Replacements in a minibinder against tick POC1 centriolar protein homolog B

A phenylalanine, set in a β-strand and surrounded by side chains of the starting binder, marks this site on POC1 centriolar protein homolog B from Ixodidae. The target sequence may represent one domain of the protein, and the binder has 66 residues. All structures and changes in binding described here are computed predictions, not experimental observations.

Target sequence: MLWHLKEEKRALKLEGHKDSVFGVRFAPSGQCLASASRDMTVRFWITNTKYECKVLKAHTAAVRSLDFSPDGQSLATASDDKTVKVWSVQRQRVVCSLAEHANWVRSVRFSADGRLLATCGDDKTLRLWDASSKMCLHCFSDLGG

Starting binder: QKKYKSVIYLFEFKDEKGNIGFAALIAQYPKDKKKKKIKGIIEISKNMPKEDRKKYAKLILEFLNQ

Computed backbone of the complex, before any changes:
């Protein structure tokens, strides 16, 4: 199946972030895009209409990475404030704050089945978390040291 | 010090059956570069084939550099 840009050139410019943007991810439904920025916020953008935007004041430092859970109900965010936060997408509220990294958290990802959350930080660790209980299951250290 | 501007672009794609897909680009415009080379990170919506990600990135960058 071939996918084409529409001939009418629909390059929508999504303005609002006040500093560098480090990541974007689509919700699994495709109806929403989330973005993470040095301005410490996450923004949600509606993909099927004009660019309506909701702002989360997510962290106290740059937001480096984000990922939606496969069911689209959760968003995970990783930040230079050394935390990973898990948010309810519907309620736009933090569910849990994961603070075991000792330095900037650079990356966060849900597993494909949604059971695990993986985080990687400048403390040279990779951590695996149970996505449901929010407990750290494993910590792999010295990953480039 | 800020050496570039980050801009998010959203692009709409269609397949032959009329299904709609999306791609998002974080475009970085270096302020001190004399060349207008845009680079960035591209994400596609889950309903689009991920094996064609590089193809879509090429199309988007060609569009922006016209």

In the starting model, binder L10, F22, A24, E43 and S45 gather around that phenylalanine, target F26. The binder's first strand pairs with the target through backbone hydrogen bonds, including those from binder I8 to target L14 and binder L10 to target L12. Each mutant is built on the running best, initially the starting binder, and compared with it. Replacement positions always refer to the binder.

(1) A to I at position 23, in the second strand, is predicted to be neutral. Both residues only graze target F26. Strand side chains alternate between faces, so with binder F22 and A24 facing the target, this one probably points away. The running best is unchanged.

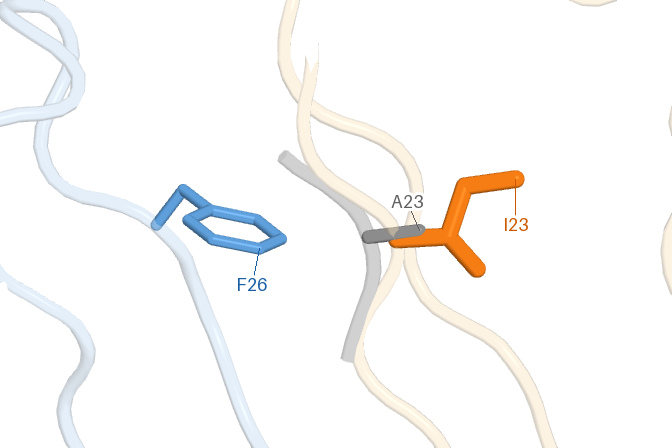
A to I at position 23 near target F26, with the old side chain gray, the new one orange and target residues blue. Each close-up shows one of several predicted models, with close polar atoms joined by dashes; a bond that most other predictions lack is treated as absent in the text.

(2) I to F at position 41, in the third strand, together with N to Q at loop position 47, is predicted to stabilize the complex. Binder I41 brushes target F22, whereas F41 has no lasting contact. Binder Q47 trades a faint contact with target W3 for hydrogen bonds to the backbone of target P28 and S29, and binder K14 leaves target K6. The longer reach of glutamine is a plausible explanation, but neither replacement is tested alone. Both enter the running best.

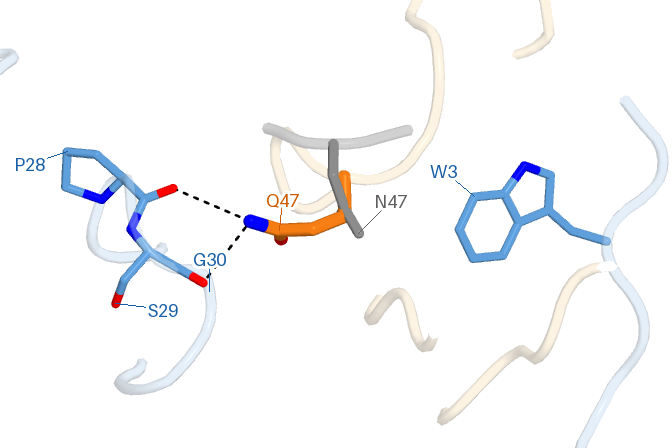
N to Q at position 47, with target W3, P28, S29 and G30.

(3) E to K at loop position 16 is predicted to have no appreciable effect. Either side chain just reaches target L2, which suggests that the sign of the charge matters little here. Binder K14 gains a backbone hydrogen bond to target H4 without evident benefit, and the replacement is not kept.

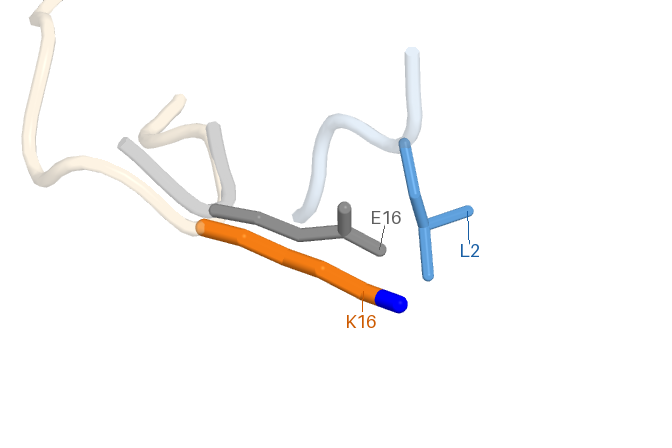
E to K at position 16, beside target L2.

(4) E to Y at position 43, in the third strand, combined with F to L at position 63, in the helix, is predicted to be deleterious. Binder Y43 still lies against target V24 and F26 but, lacking a negative charge, gives up the salt bridge to target R25. Binder L63 meets target L5 instead of A11, and binder Q28 loses a hydrogen bond to the backbone of target V21. Either replacement could be responsible, and both are discarded.

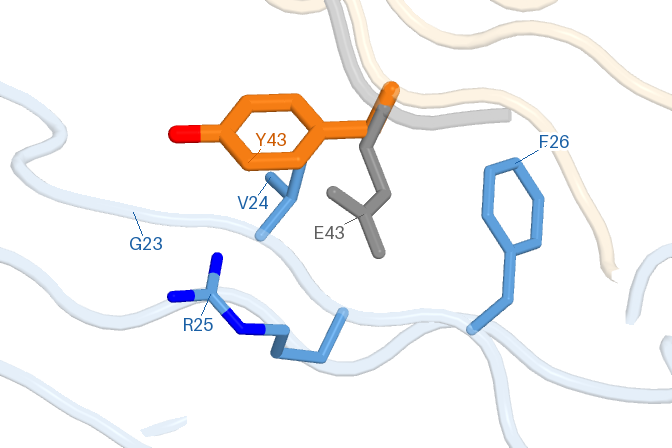
E to Y at position 43, with target G23, V24, R25 and F26.

(5) D to W at position 15, in the first strand, and E to A at position 43 are together predicted to destabilize the complex. Binder W15 retains target W3 but not M1, and A43 retains target V24 and F26 but not R25. Binder F13 also parts from target H4, and binder M48 and P49 from target W3. The missing salt bridge is again a candidate cause, though its effect is not isolated. The running best stands.

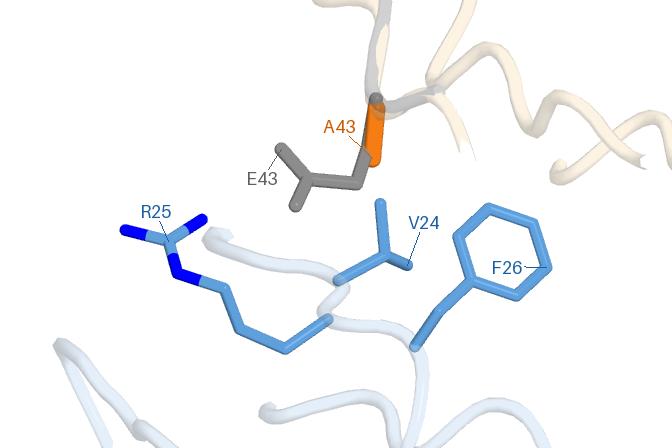
E to A at position 43, with target V24, R25 and F26.

(6) Replacing F with Y at position 11, in the first strand, is predicted to be deleterious. Both rings rest against target L5 and A11, nonpolar side chains that may suit the added hydroxyl poorly. Farther away, binder Q28 and Q47 lose hydrogen bonds to the backbone of target V21 and P28, respectively. F11 is retained.

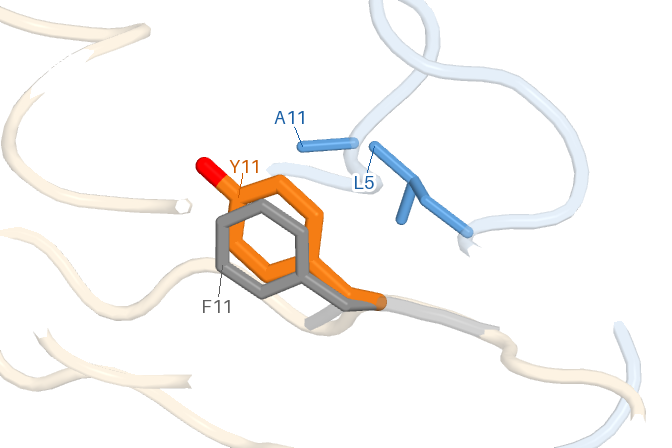
F to Y at position 11, with target L5 and A11.

(7) F to W at position 63 is predicted to be beneficial. The larger ring keeps target A11 and extends to target K9, while binder D52 gains contact and a hydrogen bond with target W3. Tryptophan may fill the space between the helix and the target more fully. The bond from binder Q28 to target V21 disappears here too, so it seems dispensable. W63 joins the running best.

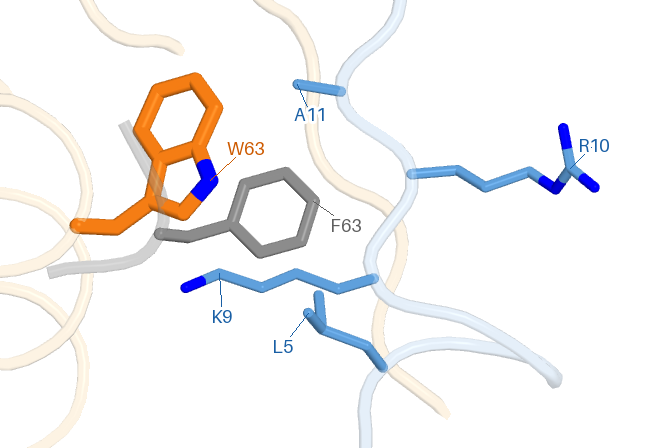
F to W at position 63, with target L5, K9, R10 and A11.

(8) F to I at position 13, in the first strand, is predicted to stabilize the complex. Binder F13 lies against target W3, H4 and L5, whereas I13 only skims W3. Binder E12 also loses its backbone pairing, salt bridge and other contact with target K6. These losses do not explain the gain, although a β-branched residue may suit the binder's own strand. This mutant becomes the running best.

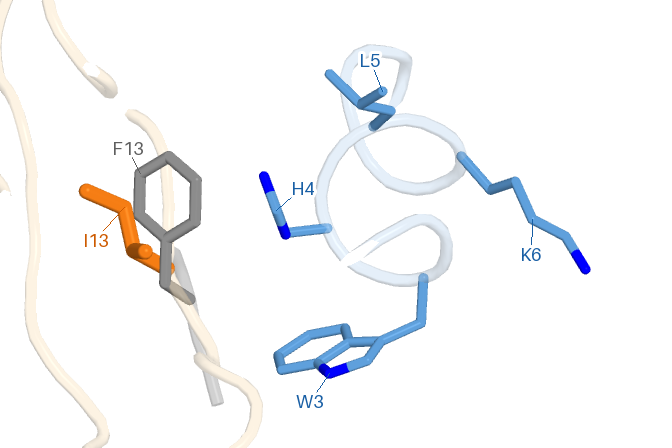
F to I at position 13, with target W3, H4, L5 and K6.

(9) For F to Y at position 22, in the second strand, the predicted effect is deleterious. The ring stays against target F26 and T47, where a hydroxyl may be hard to accommodate. Binder E43 gains a hydrogen bond to the backbone of target F26 but loses its salt bridge to target R25, and the salt bridge between binder K2 and target D19 also breaks. F22 stays.

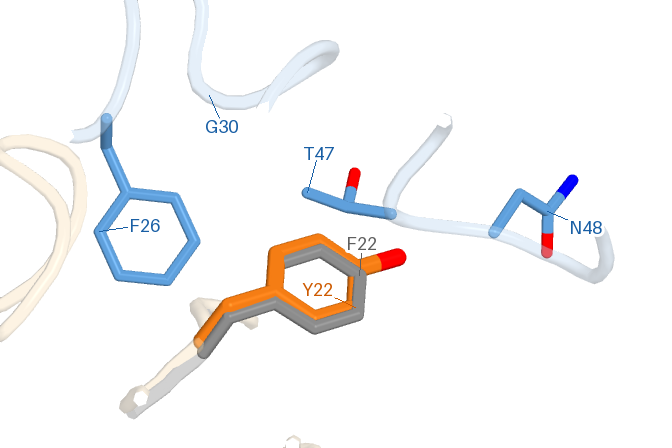
F to Y at position 22, with target F26, G30, T47 and N48.

(10) I to V at position 26, in the second strand, is predicted to be neutral. The shorter side chain keeps target V21 and V24 but no longer reaches G23. Binder I8 loses target V24, while binder F41 settles against target F22 and G23, perhaps in compensation. The running best keeps I26.

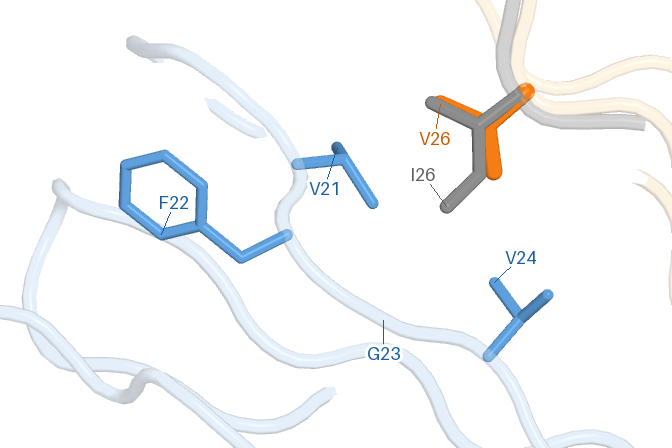
I to V at position 26, with target V21, F22, G23 and V24.

(11) A to P at position 23 is predicted to destabilize the complex severely. The marginal contact with target F26 persists, and binder E43 even gains target V24. Since isoleucine is tolerated here, the likely problem is the backbone: proline lacks an amide hydrogen and can distort the strand that carries binder F22, A24 and I26. The mutant is dropped.

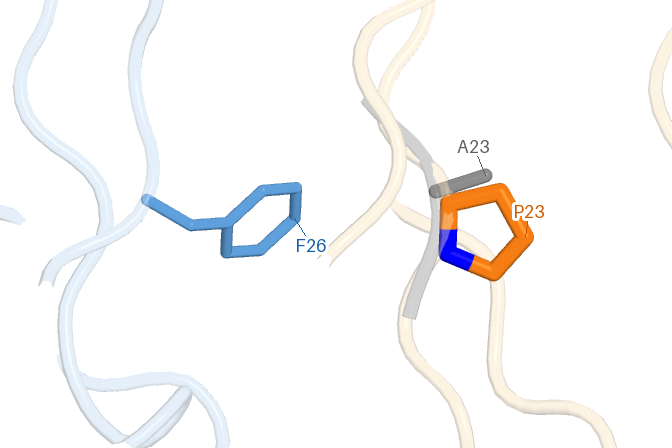
A to P at position 23, near target F26.

(12) L to E at position 59, in the helix, is predicted to be deleterious. Binder L59 has no consistent target contact, whereas E59 meets target W3 and hydrogen-bonds to it. However, the salt bridge from binder E43 to target R25 is lost, and a charge in place of leucine may also unsettle the helix's fit within the binder. L59 is kept.

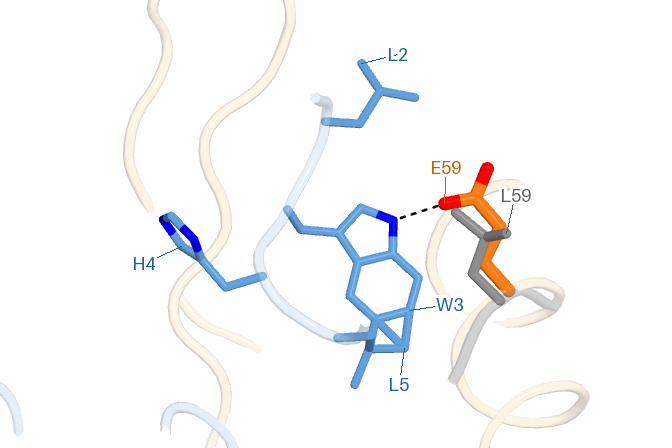
L to E at position 59, with target L2, W3, H4 and L5.

(13) K to Y at position 5, in the first strand, is predicted to destabilize the complex. Neither residue engages the target consistently, so local contacts offer no explanation. The salt bridge between binder E43 and target R25 is lost, possibly through an indirect shift. The running best is unchanged.

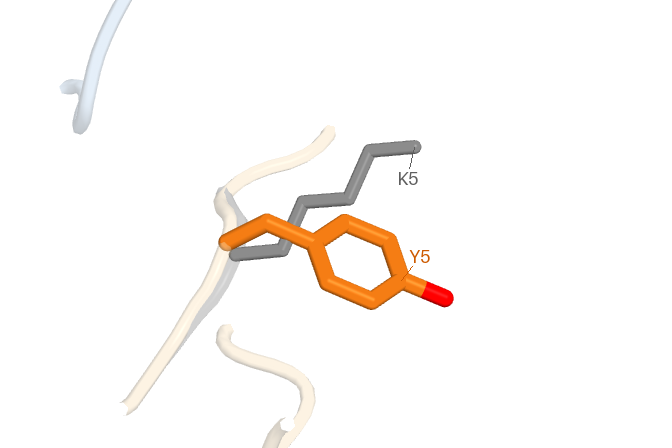
K to Y at position 5, with no target residue near enough to be drawn.

(14) A neutral effect is predicted for V to I at position 7, in the first strand. Both β-branched side chains lie along target K13, and the extra carbon finds no new partner. V7 remains.

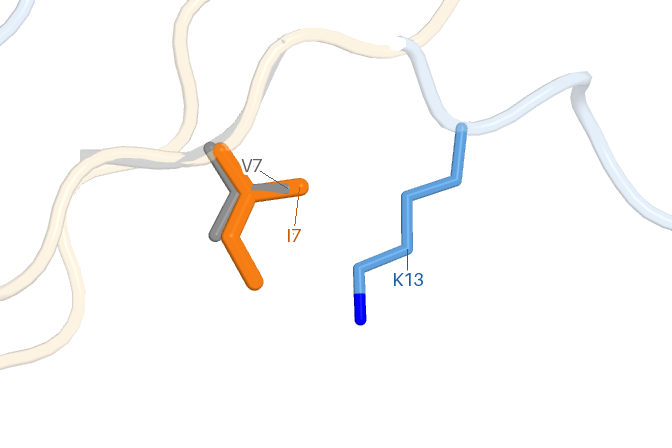
V to I at position 7, beside target K13.

(15) K to Y at position 5, paired with E to R at position 12 in the same strand, is predicted to be deleterious. Neither position holds a target contact before or after. Binder E43 gains target V24 but loses its salt bridge to R25, and binder Q47 loses its bond to target P28. Y5 is already unfavorable alone, so the effect of R12 is unclear. Neither is adopted.

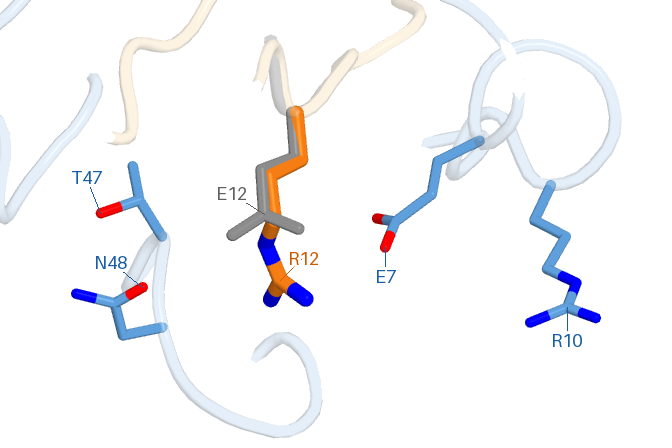
E to R at position 12, with target E7, R10, T47 and N48.

(16) K to R at loop position 3 is predicted to destabilize the complex. The charge is conserved, and neither side chain has a lasting target partner. Binder Q47 loses its hydrogen bonds to target P28 and S29, while binder E43 gains one to the backbone of target F26. How the replacement causes these changes is not evident. K3 is retained.

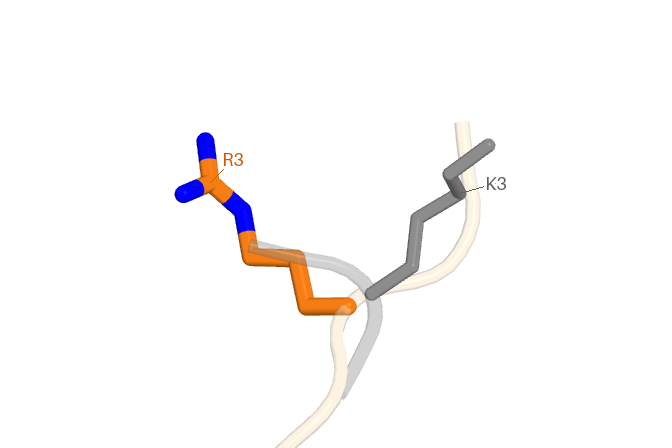
K to R at position 3, with no target residue within drawing range.

(17) E to S at position 16 is predicted to be deleterious. A glancing contact with target M1 vanishes and binder E43 gains target V24, which hardly accounts for the result. Given the neutral lysine mutant on an earlier background, this loop may prefer a long, charged side chain of either sign. The running best stands.

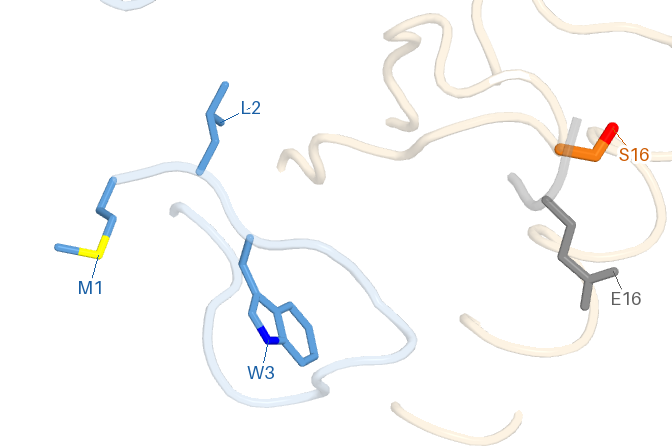
E to S at position 16, with target M1, L2 and W3.

(18) S to P at position 6, in the first strand, together with F to Y at position 22, is predicted to be strongly deleterious. Binder S6 sits against target S20 and V21 and hydrogen-bonds to the V21 backbone. P6, which cannot donate a hydrogen bond, meets target H17 and D19 instead. Binder Y22 keeps target F26 and T47, and binder F41 gains target V24, but binder Q47 and W63 lose target P28 and A11, respectively. Y22 alone costs less, so proline probably adds to the penalty. Both are discarded.

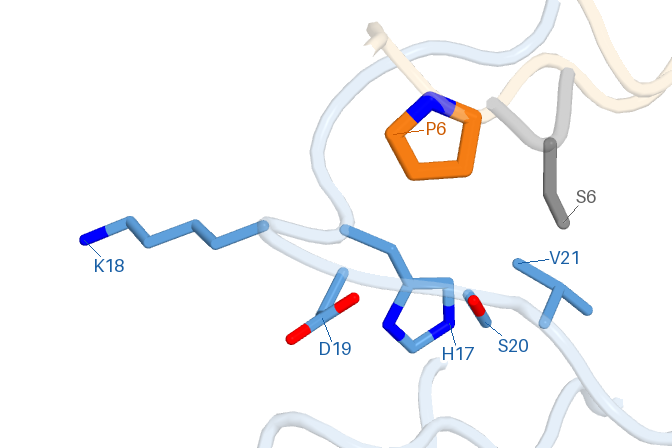
S to P at position 6, with target H17, K18, D19, S20 and V21.

(19) E to L at position 12, with W to F at position 63, is predicted to destabilize the complex greatly. Binder L12 gains only a faint contact with target E8, while F63 leaves target A11 and merely brushes K9. The salt bridge from binder E43 to target R25 and the bond from binder Q47 to target P28 are both lost. The result agrees with the earlier advantage of tryptophan, although L12 may contribute. Neither replacement is kept.

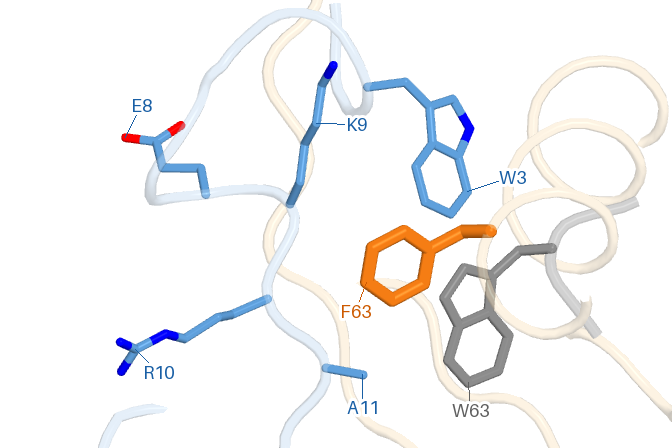
W to F at position 63, with target W3, E8, K9, R10 and A11.

The best design overall is mutant 8, which carries I13, F41, Q47 and W63. It is predicted to form a much more stable complex than the starting binder, and its interface is modelled with confidence.

Final binder: QKKYKSVIYLFEIKDEKGNIGFAALIAQYPKDKKKKKIKGFIEISKQMPKEDRKKYAKLILEWLNQ

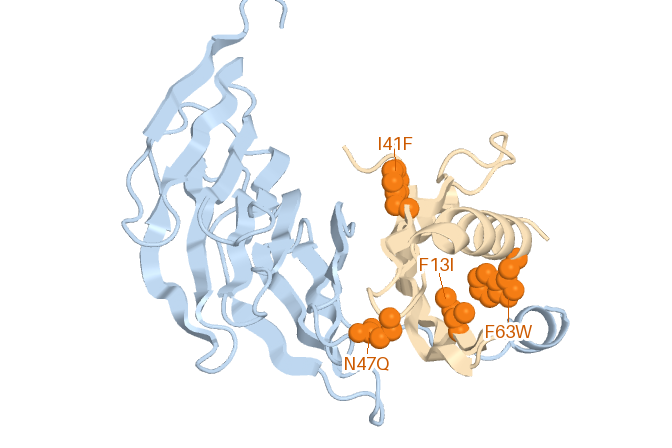
The final complex, with the target pale blue, the binder pale orange and side chains that differ from the start as orange spheres.

The predictions favor a binder that pairs its first strand with target L12 and L14 and covers the nonpolar surface around target V21, V24, F26 and L33. Binder I8, L10, F22, A24 and I26 supply that cover, with valine tolerated at position 26 and either valine or isoleucine at position 7. Phenylalanine is preferred to tyrosine at positions 11 and 22, tryptophan to phenylalanine at 63, and isoleucine to phenylalanine at 13, even though I13 touches the target less.

Around this core, the favored design places binder K2 against target D19, binder S6 at the backbone of target V21, binder E43 against target R25, and binder Q47 at the backbone of target P28 and S29. The evidence for S6, E43 and Q47 comes from paired replacements and from contacts lost in other mutants, and K2 is never replaced. The predictions argue against proline in the contacting strands and against glutamate at position 59. They also disfavor Y5, R3 and S16 in the binder, so positions with little or no target contact cannot be assumed free to vary.